Mutating a Nanobody Against a Bacterial Transglutaminase-like Superfamily Protein

Target, a transglutaminase-like superfamily protein from bacteria: MKLESENIEAYLAADKIVNWKEPSIYNTARELTAGIPDEIGRARRLYEWVRDEIPHSHDIGTNVLTCIAGDVLKRRTGICFSKSHLLAALLRAIKIPAGFCYQIVPFPLADNQLILHGLNGIYLSSIQKWIRVDARGNTHGIDARFSLDREQLAFPINKAAGQILYDTIYAAPLKRVAERLLKYKTRTELWTDLPKPF

Starting nanobody, numbered sequentially along the chain: QVQLQESGGGLVQPGGSLRLSCAASGSISSFDSLGWYRQPPGKQREWVATILSNGKAHYADSVKGRFAISRDNAKNTVYLQMNDLKPEDTAVYYCNARGWYSESWGQGTQVTVSS

The predicted pose of the binder on its target:
Amino acid sequence: MKLESENIEAYLAADKIVNWKEPSIYNTARELTAGIPDEIGRARRLYEWVRDEIPHSHDIGTNVLTCIAGDVLKRRTGICFSKSHLLAALLRAIKIPAGFCYQIVPFPLADNQLILHGLNGIYLSSIQKWIRVDARGNTHGIDARFSLDREQLAFPINKAAGQILYDTIYAAPLKRVAERLLKYKTRTELWTDLPKPF
Amino acid sequence: QVQLQESGGGLVQPGGSLRLSCAASGSISSFDSLGWYRQPPGKQREWVATILSNGKAHYADSVKGRFAISRDNAKNTVYLQMNDLKPEDTAVYYCNARGWYSESWGQGTQVTVSS
């Protein structure tokens, strides 16, 4: 894994999308982790909460489209990218560095079309290790987990089919992702123009 | 193509209960999610509840605590238990099955909550 920035503070920053200073985000992060003494336990709790309690918009058939972490929390739904924005915001609110990772996965609507999938990198200072986690949401055939030793993401890759797990952990959501999520009003509109591989 | 048929609708007094069923013509185990939607008189269809393939259920805020979604894969059937019904719950209720790109919809069953 490569870091976009050598400065760990870049992975703690608040911005318009990863708006962890918003009171609702800040308070939710503290409430969810109350009574958990260790960094790893707190990170696991926030990961599992976003994975399990914020349903993917496609899975519940809603047209709600979210991008900004605070909106994901308020609307209680998002897609892979916006859920990764919320997870990063919750983690940063409790001073756990978090960034953004991307995959290229298949898109069954078109022959051999590949699309971008978003997930997170987390820095665990107690063990001095970056891990990747995928809070997309578990369904039949998807069993993403928080793991310190065996990475288990939502989508295994087939390199022979041109699928890629990008090596870089970004400090901010990719511009091409954020622009697409902010451009459209509904998930259905976005679904016809998803962010492309880079 | 899986076909879905709802049943169990009817007229009920406020505070009452109904159980909706949705029978599928084929296996429901391969879908990512199964759900219930409703269309109140003069309004657009709105989401009610979804059960994911891993068994996790999600609910719209307006029904949380009163409605329970469940599934029986052996019978290829999805259920919606509706308790403490209110006049605002009056709608045509539709069953839905969702895969990555595919949806199947039932034809709907009327629920009317009136004193």

All structures and binding effects described here are computed estimates that await experimental confirmation.

1. The first candidate changed binder arginine 98, in CDR3, to glutamate. The arginine had hydrogen-bonded to the backbone and side chain of target His58 and rested against Gly61, with the target's like-charged Arg187 nearby. The candidate scored far below the starting design, which remained the incumbent. No reliable binding pose emerged, suggesting that arginine's contacts mattered more than any relief of charge repulsion.

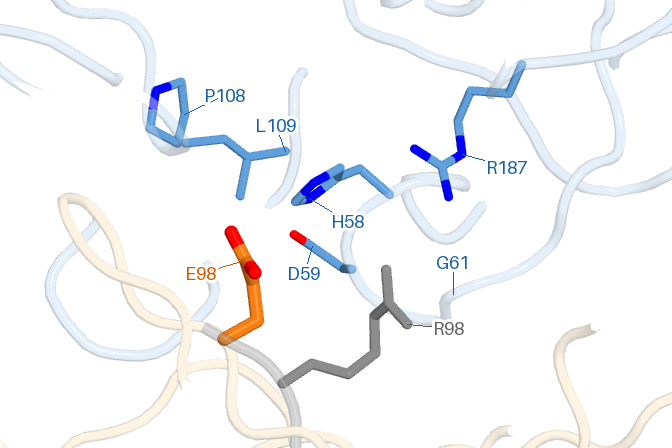
Arginine 98 to glutamate near target His58, Gly61 and Arg187, with the old side chain gray, the new one orange and target residues blue. Throughout, dashed lines are the polar contacts of just the one model drawn; only those that persist from model to model count as bonds in the text.

2. In CDR1, aspartate 32 was changed to lysine and serine 33 to tryptophan. Asp32 had grazed target Thr139, while Ser33 had hydrogen-bonded to the backbone of target Asp59. The pair was predicted to be very harmful and was discarded. The nanobody could not be placed with confidence, perhaps because of the charge reversal, the bulky indole or both.

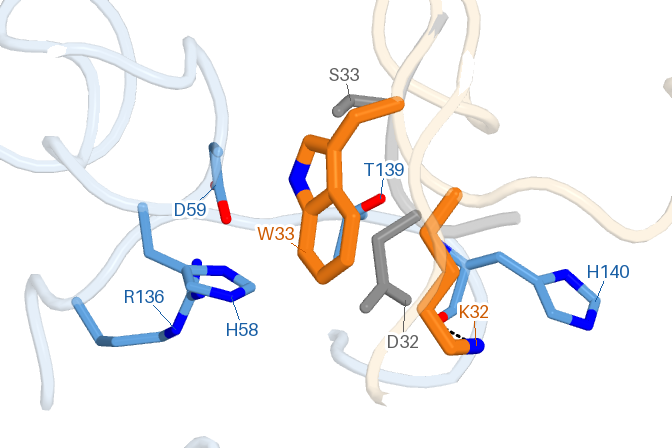
Aspartate 32 to lysine and serine 33 to tryptophan, beside target Asp59, Thr139 and His140.

3. Threonine 50, a CDR2 residue lying against target Ile60, was mutated to tyrosine. This candidate scored far below the incumbent and was dropped. It gave no convincing complex, possibly because the space beside Ile60 could not hold a large ring.

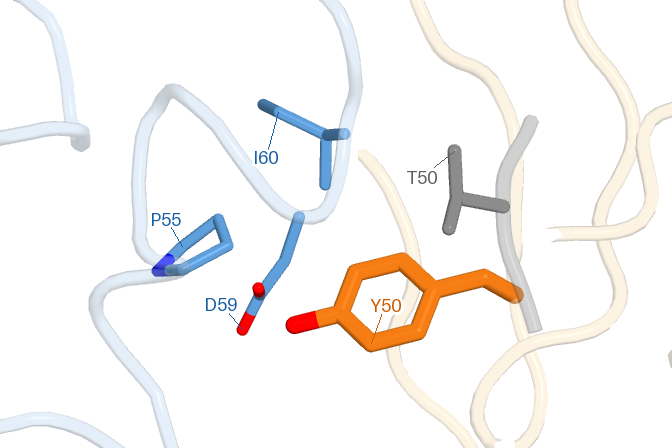
Threonine 50 to tyrosine, with target Pro55, Asp59 and Ile60.

4. Two CDR2 mutations came together, asparagine 54 to tyrosine and lysine 56 to asparagine. Asn54 had hydrogen-bonded to the backbone of target Asn138, and Lys56 had formed a salt bridge with target Glu53. The pair was predicted to be harmless but offered no gain, so the incumbent stayed. Tyr54 lay against target Asn138, Thr139 and Ile142 and bonded to the Ile142 backbone, while Asn56 only brushed target Asp52. The new contacts may have offset the lost salt bridge.

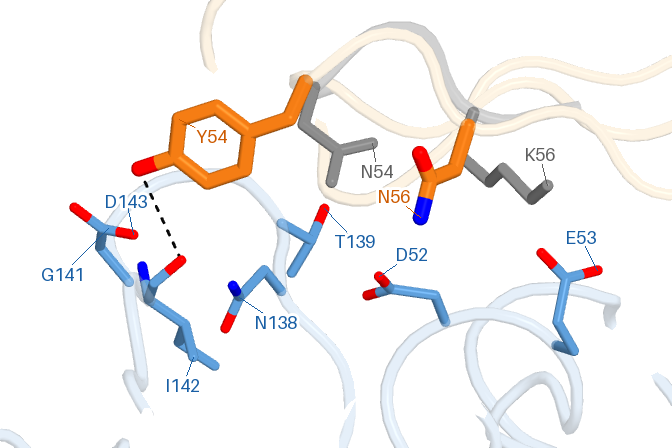
Asparagine 54 to tyrosine and lysine 56 to asparagine, near target Glu53, Asn138 and Ile142.

5. This candidate changed leucine 52 in CDR2 and tyrosine 101 in CDR3 to glutamate. Leu52 had packed against target Asp59 and Thr139, and Tyr101 against target Pro108. It scored far below the incumbent and was rejected, with no dependable pose. Either carboxylate could have been responsible, since one faced an acid and the other a nonpolar ring.

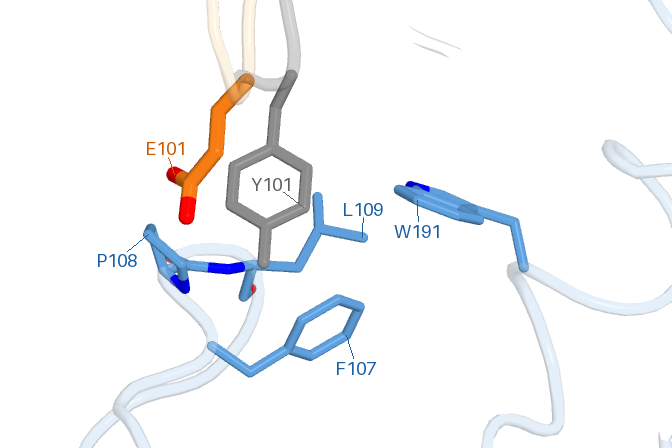
Tyrosine 101 to glutamate, laid onto the earlier design's pose near target Pro108, Leu109 and Trp191.

6. The binder's own histidine 58, in CDR2, was changed to methionine. Its ring had rested on target Glu53 and Pro55. The mutation was predicted to be very harmful and was not kept. The complex became uncertain, suggesting that a flexible chain could not stand in for a flat ring here.

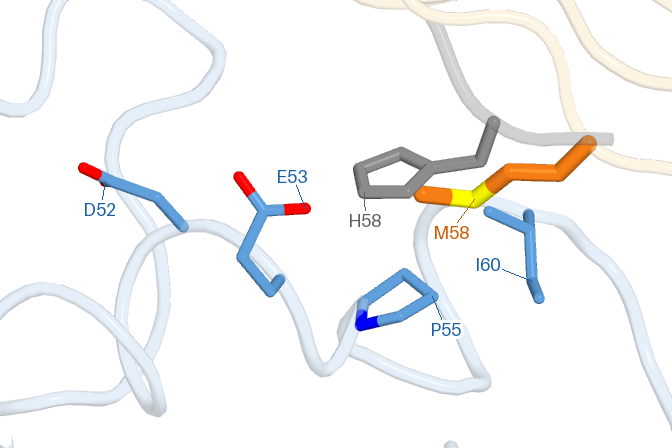
Binder histidine 58 to methionine, beside target Glu53 and Pro55.

7. Leucine 52 to phenylalanine was combined with binder histidine 58 to asparagine. The leucine had contacted target Asp59 and Thr139, and the histidine target Glu53 and Pro55. Scoring far below the incumbent, the candidate was set aside. It had no trustworthy pose, which was consistent with a need for a ring at position 58, although the two effects were not separated.

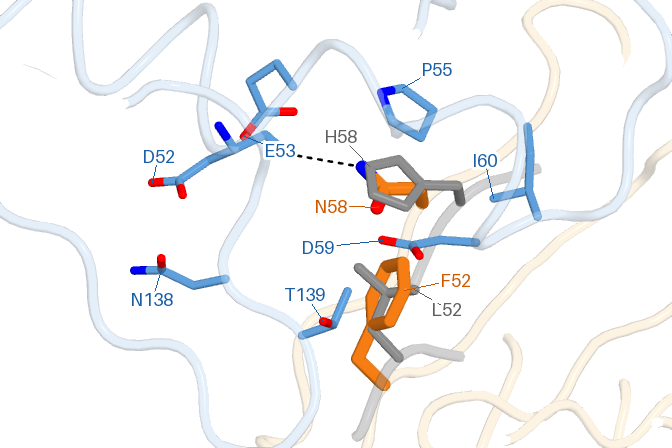
Leucine 52 to phenylalanine and binder histidine 58 to asparagine, with target Glu53, Pro55, Asp59 and Thr139.

8. Leucine 52 to phenylalanine was next paired with glycine 99 to threonine in CDR3. Leu52 had lain against target Asp59 and Thr139, while Gly99 had scarcely reached target His58. The candidate scored above the incumbent and replaced it. Phe52 kept leucine's contacts and added target Ile60, and Thr99 grazed target His140. Binder Asp32 and Trp100 also engaged His140, while binder Ser53 and Asn54 lost their bonds to the target backbone. Broader packing may have helped, but neither mutation could be credited alone.

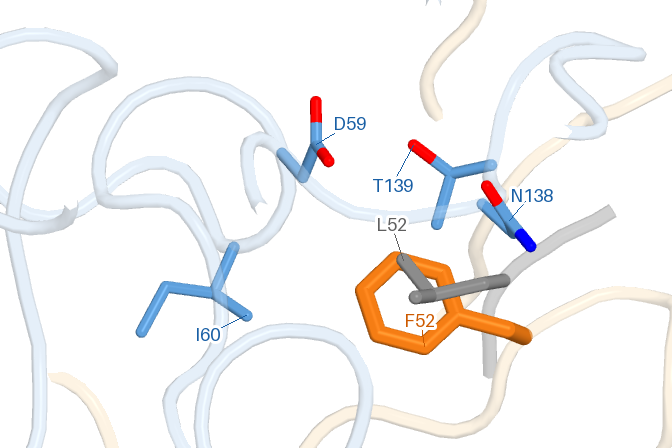
Leucine 52 to phenylalanine, with target Asp59, Ile60 and Thr139.

9. In CDR2, phenylalanine 52 was mutated to tyrosine and asparagine 54 to aspartate. Phe52 had covered target Asp59, Ile60 and Thr139, whereas Asn54 had only skimmed target Asn138. Predicted to be very harmful, the pair was discarded. Tyr52 touched the same residues and Asp54 made no lasting contact, so the contacts did little to explain the drop. A buried hydroxyl or an extra charge near an acidic surface might have contributed.

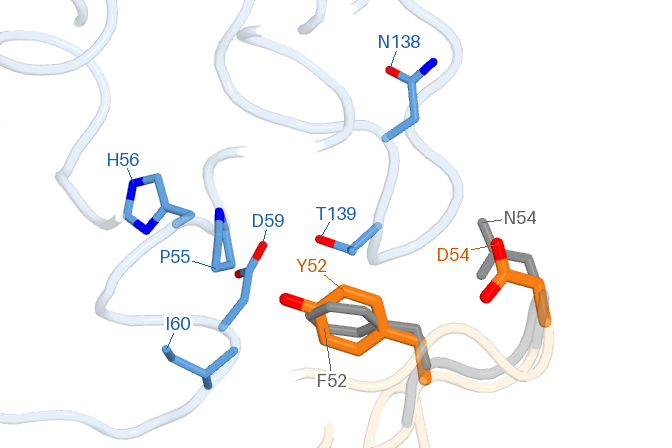
Phenylalanine 52 to tyrosine and asparagine 54 to aspartate, near target Asp59, Ile60 and Asn138.

10. Threonine 99, in marginal contact with target His140, was changed to lysine. This single CDR3 mutation was predicted to be helpful and was carried forward. Lys99 packed against His140, while binder Arg98 and the backbone of binder Trp100 gained hydrogen bonds to target His58. The longer side chain probably reached His140 more easily and may have settled the surrounding loop.

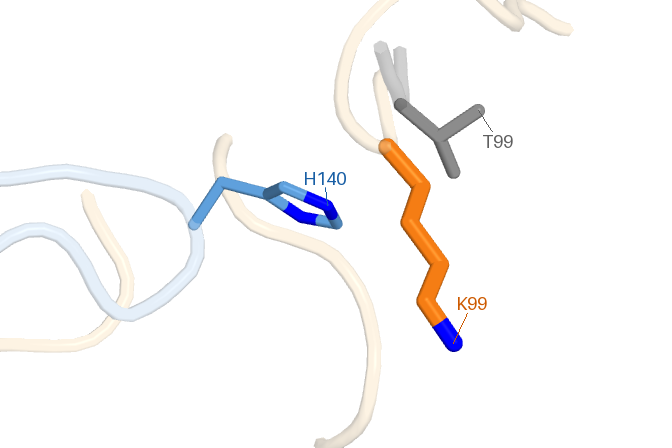
Threonine 99 to lysine, beside target His140.

11. Aspartate 32 to valine was tested with arginine 98 to lysine. Asp32 had hydrogen-bonded to target His140, and Arg98 had bonded to target His58 and touched Gly61. The candidate scored below the incumbent and was dropped. The nanobody adopted a different pose, with Val32 against target Gln113 and Lys98 bonded to target Thr192. Losing the bonds to both histidines may have destabilized the earlier arrangement.

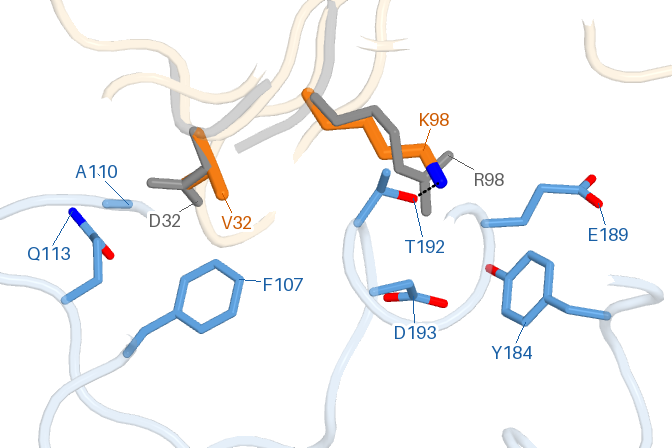
Aspartate 32 to valine and arginine 98 to lysine near target Gln113 and Thr192, with the old binder laid onto the new pose.

12. Phenylalanine 52 was changed to methionine and tyrosine 101 to arginine. Phe52 had contacted target Asp59 and Ile60, while Tyr101 had nestled among target His58, Pro108, Leu109 and Trp191. The combination was predicted to be harmful, and the incumbent stood. Met52 retained only Asp59. Arg101 touched Leu109, bonded to the Pro108 backbone and formed a salt bridge with target Asp111, but these polar gains apparently did not repay the loss of two aromatic rings.

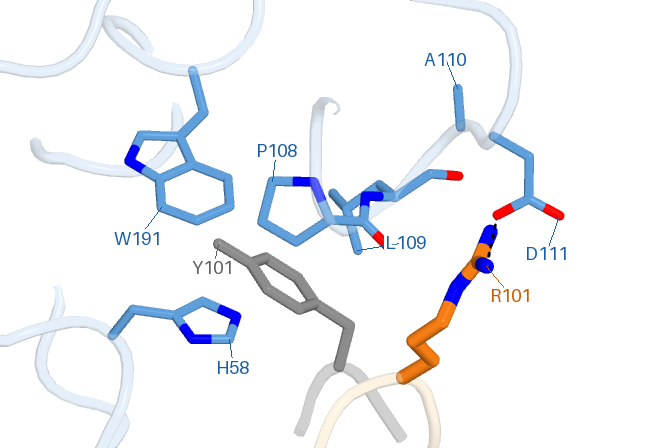
Tyrosine 101 to arginine, with target Pro108, Leu109, Asp111 and Trp191.

13. Serine 33 to threonine accompanied binder histidine 58 to phenylalanine. The serine had bonded to the backbone of target Asp59, and the histidine had rested on target Glu53 and Pro55. This candidate scored above the incumbent and took its place. Both new residues preserved those contacts. Framework Trp47 gained a hydrogen bond to the backbone of target Ile60, while binder Arg98 lost one to target His58. A less polar ring may have suited Pro55, though threonine's added methyl could also have helped.

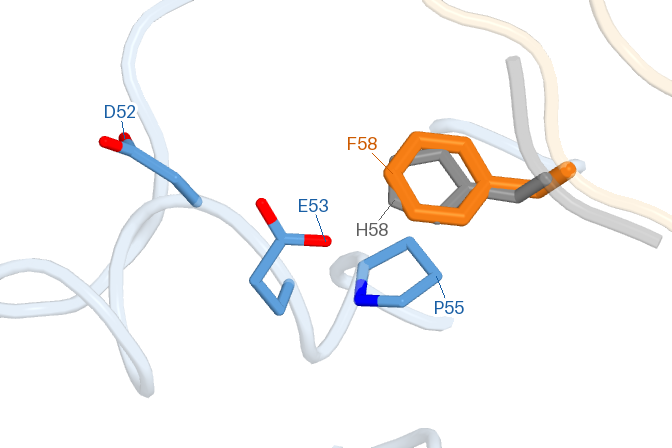
Binder histidine 58 to phenylalanine, beside target Asp52, Glu53 and Pro55.

14. Aspartate 32 was mutated to glutamate and tyrosine 101 to valine. Asp32 had bonded to target His140, and Tyr101 had touched target His58, Pro108, Leu109 and Trp191. The pair was predicted to be very harmful and was rejected. Glu32 met His140 without the hydrogen bond, Val101 reached only Leu109, and binder Thr33 lost its bond to target Asp59. Glutamate may have been too long, valine too small, or both.

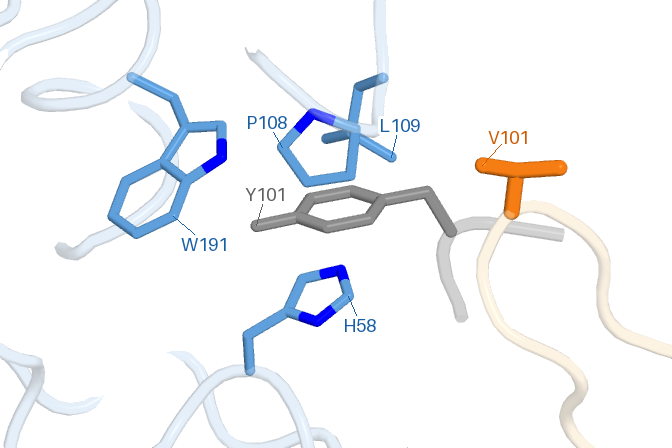
Tyrosine 101 to valine, among target His58, Pro108, Leu109 and Trp191.

15. Binder phenylalanine 58 to leucine was combined with arginine 98 to lysine. Phe58 had lain on target Glu53 and Pro55, while Arg98 by now only brushed target His58, Asp59 and Gly61. The candidate scored far below the incumbent and was not retained. The pose changed, placing Leu58 against target Leu109 and Thr188 and Lys98 in a salt bridge with target Asp193. Both candidates with Lys98 had moved, hinting that arginine helped set the orientation, although each carried a second mutation.

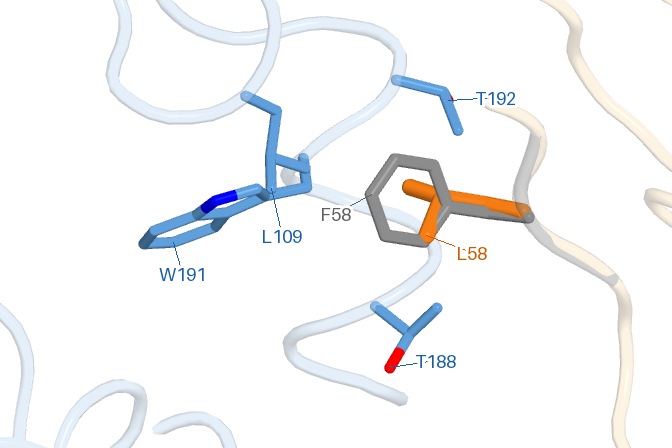
Binder phenylalanine 58 to leucine near target Leu109 and Thr188, with the old binder laid onto the new pose.

16. Aspartate 32 was changed to phenylalanine and tyrosine 101 to isoleucine. The aspartate had bonded to target His140, and the tyrosine had spanned target His58, Pro108, Leu109 and Trp191. These mutations were predicted to be very harmful and were discarded. Phe32 found no stable partner, Ile101 touched only Leu109, and binder Lys99 lost His140. Binder Phe31 gained contacts with target His140 and Gly141, seemingly too little to compensate.

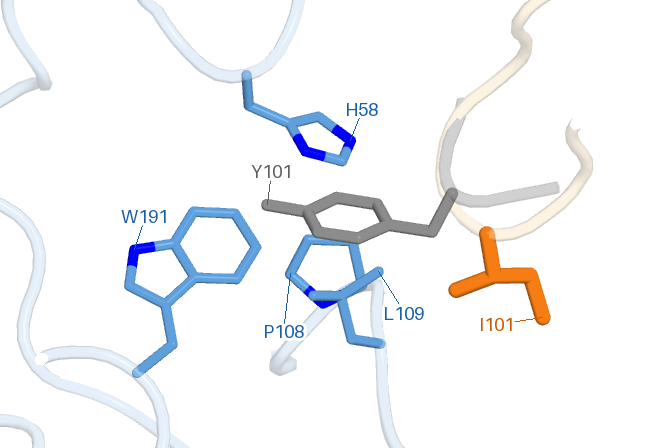
Tyrosine 101 to isoleucine, among target His58, Pro108, Leu109 and Trp191.

The best design overall was candidate 13, which scored far above the start. It carried serine 33 to threonine, leucine 52 to phenylalanine, histidine 58 to phenylalanine and glycine 99 to lysine.

Final nanobody: QVQLQESGGGLVQPGGSLRLSCAASGSISSFDTLGWYRQPPGKQREWVATIFSNGKAFYADSVKGRFAISRDNAKNTVYLQMNDLKPEDTAVYYCNARKWYSESWGQGTQVTVSS

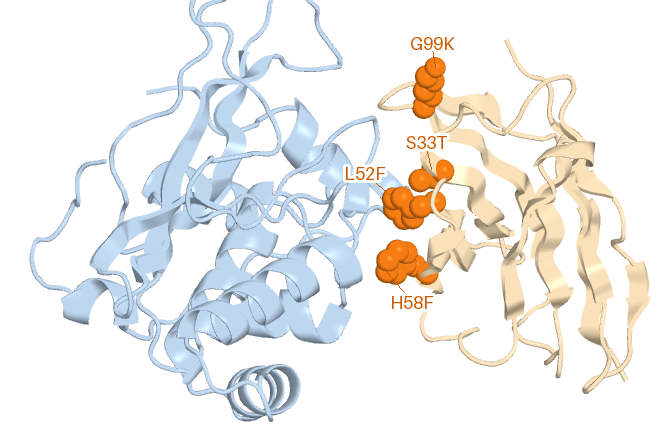
The whole final complex, with the target pale blue, the binder pale orange and side chains that differ from the start as orange spheres.

The predictions favored a binder that combined aromatic packing with hydrogen bonds to the target backbone. Binder Thr33 bonded to the backbone of target Asp59, and binder Tyr37, Trp47 and Thr50 to that of Ile60. Phenylalanine suited position 52, over target Asp59, Ile60 and Thr139. Position 58 called for a flat ring against target Glu53 and Pro55, beside an apparently replaceable salt bridge from binder Lys56.

Target His140 was best served by a short, hydrogen-bonding aspartate at binder position 32 and a long lysine at 99. The predictions also favored keeping binder Arg98 and Tyr101, the latter against target His58, Pro108, Leu109 and Trp191. Binder Trp100, never varied, spanned target Pro108, Arg136, His140, Ile142 and Phe155.

Single mutations argued against tyrosine at 50, methionine at 58 and glutamate at 98. With less certainty, paired mutations argued against bulk at 33, replacing Asp32, or trading the ring at 101 for a charged or smaller aliphatic side chain.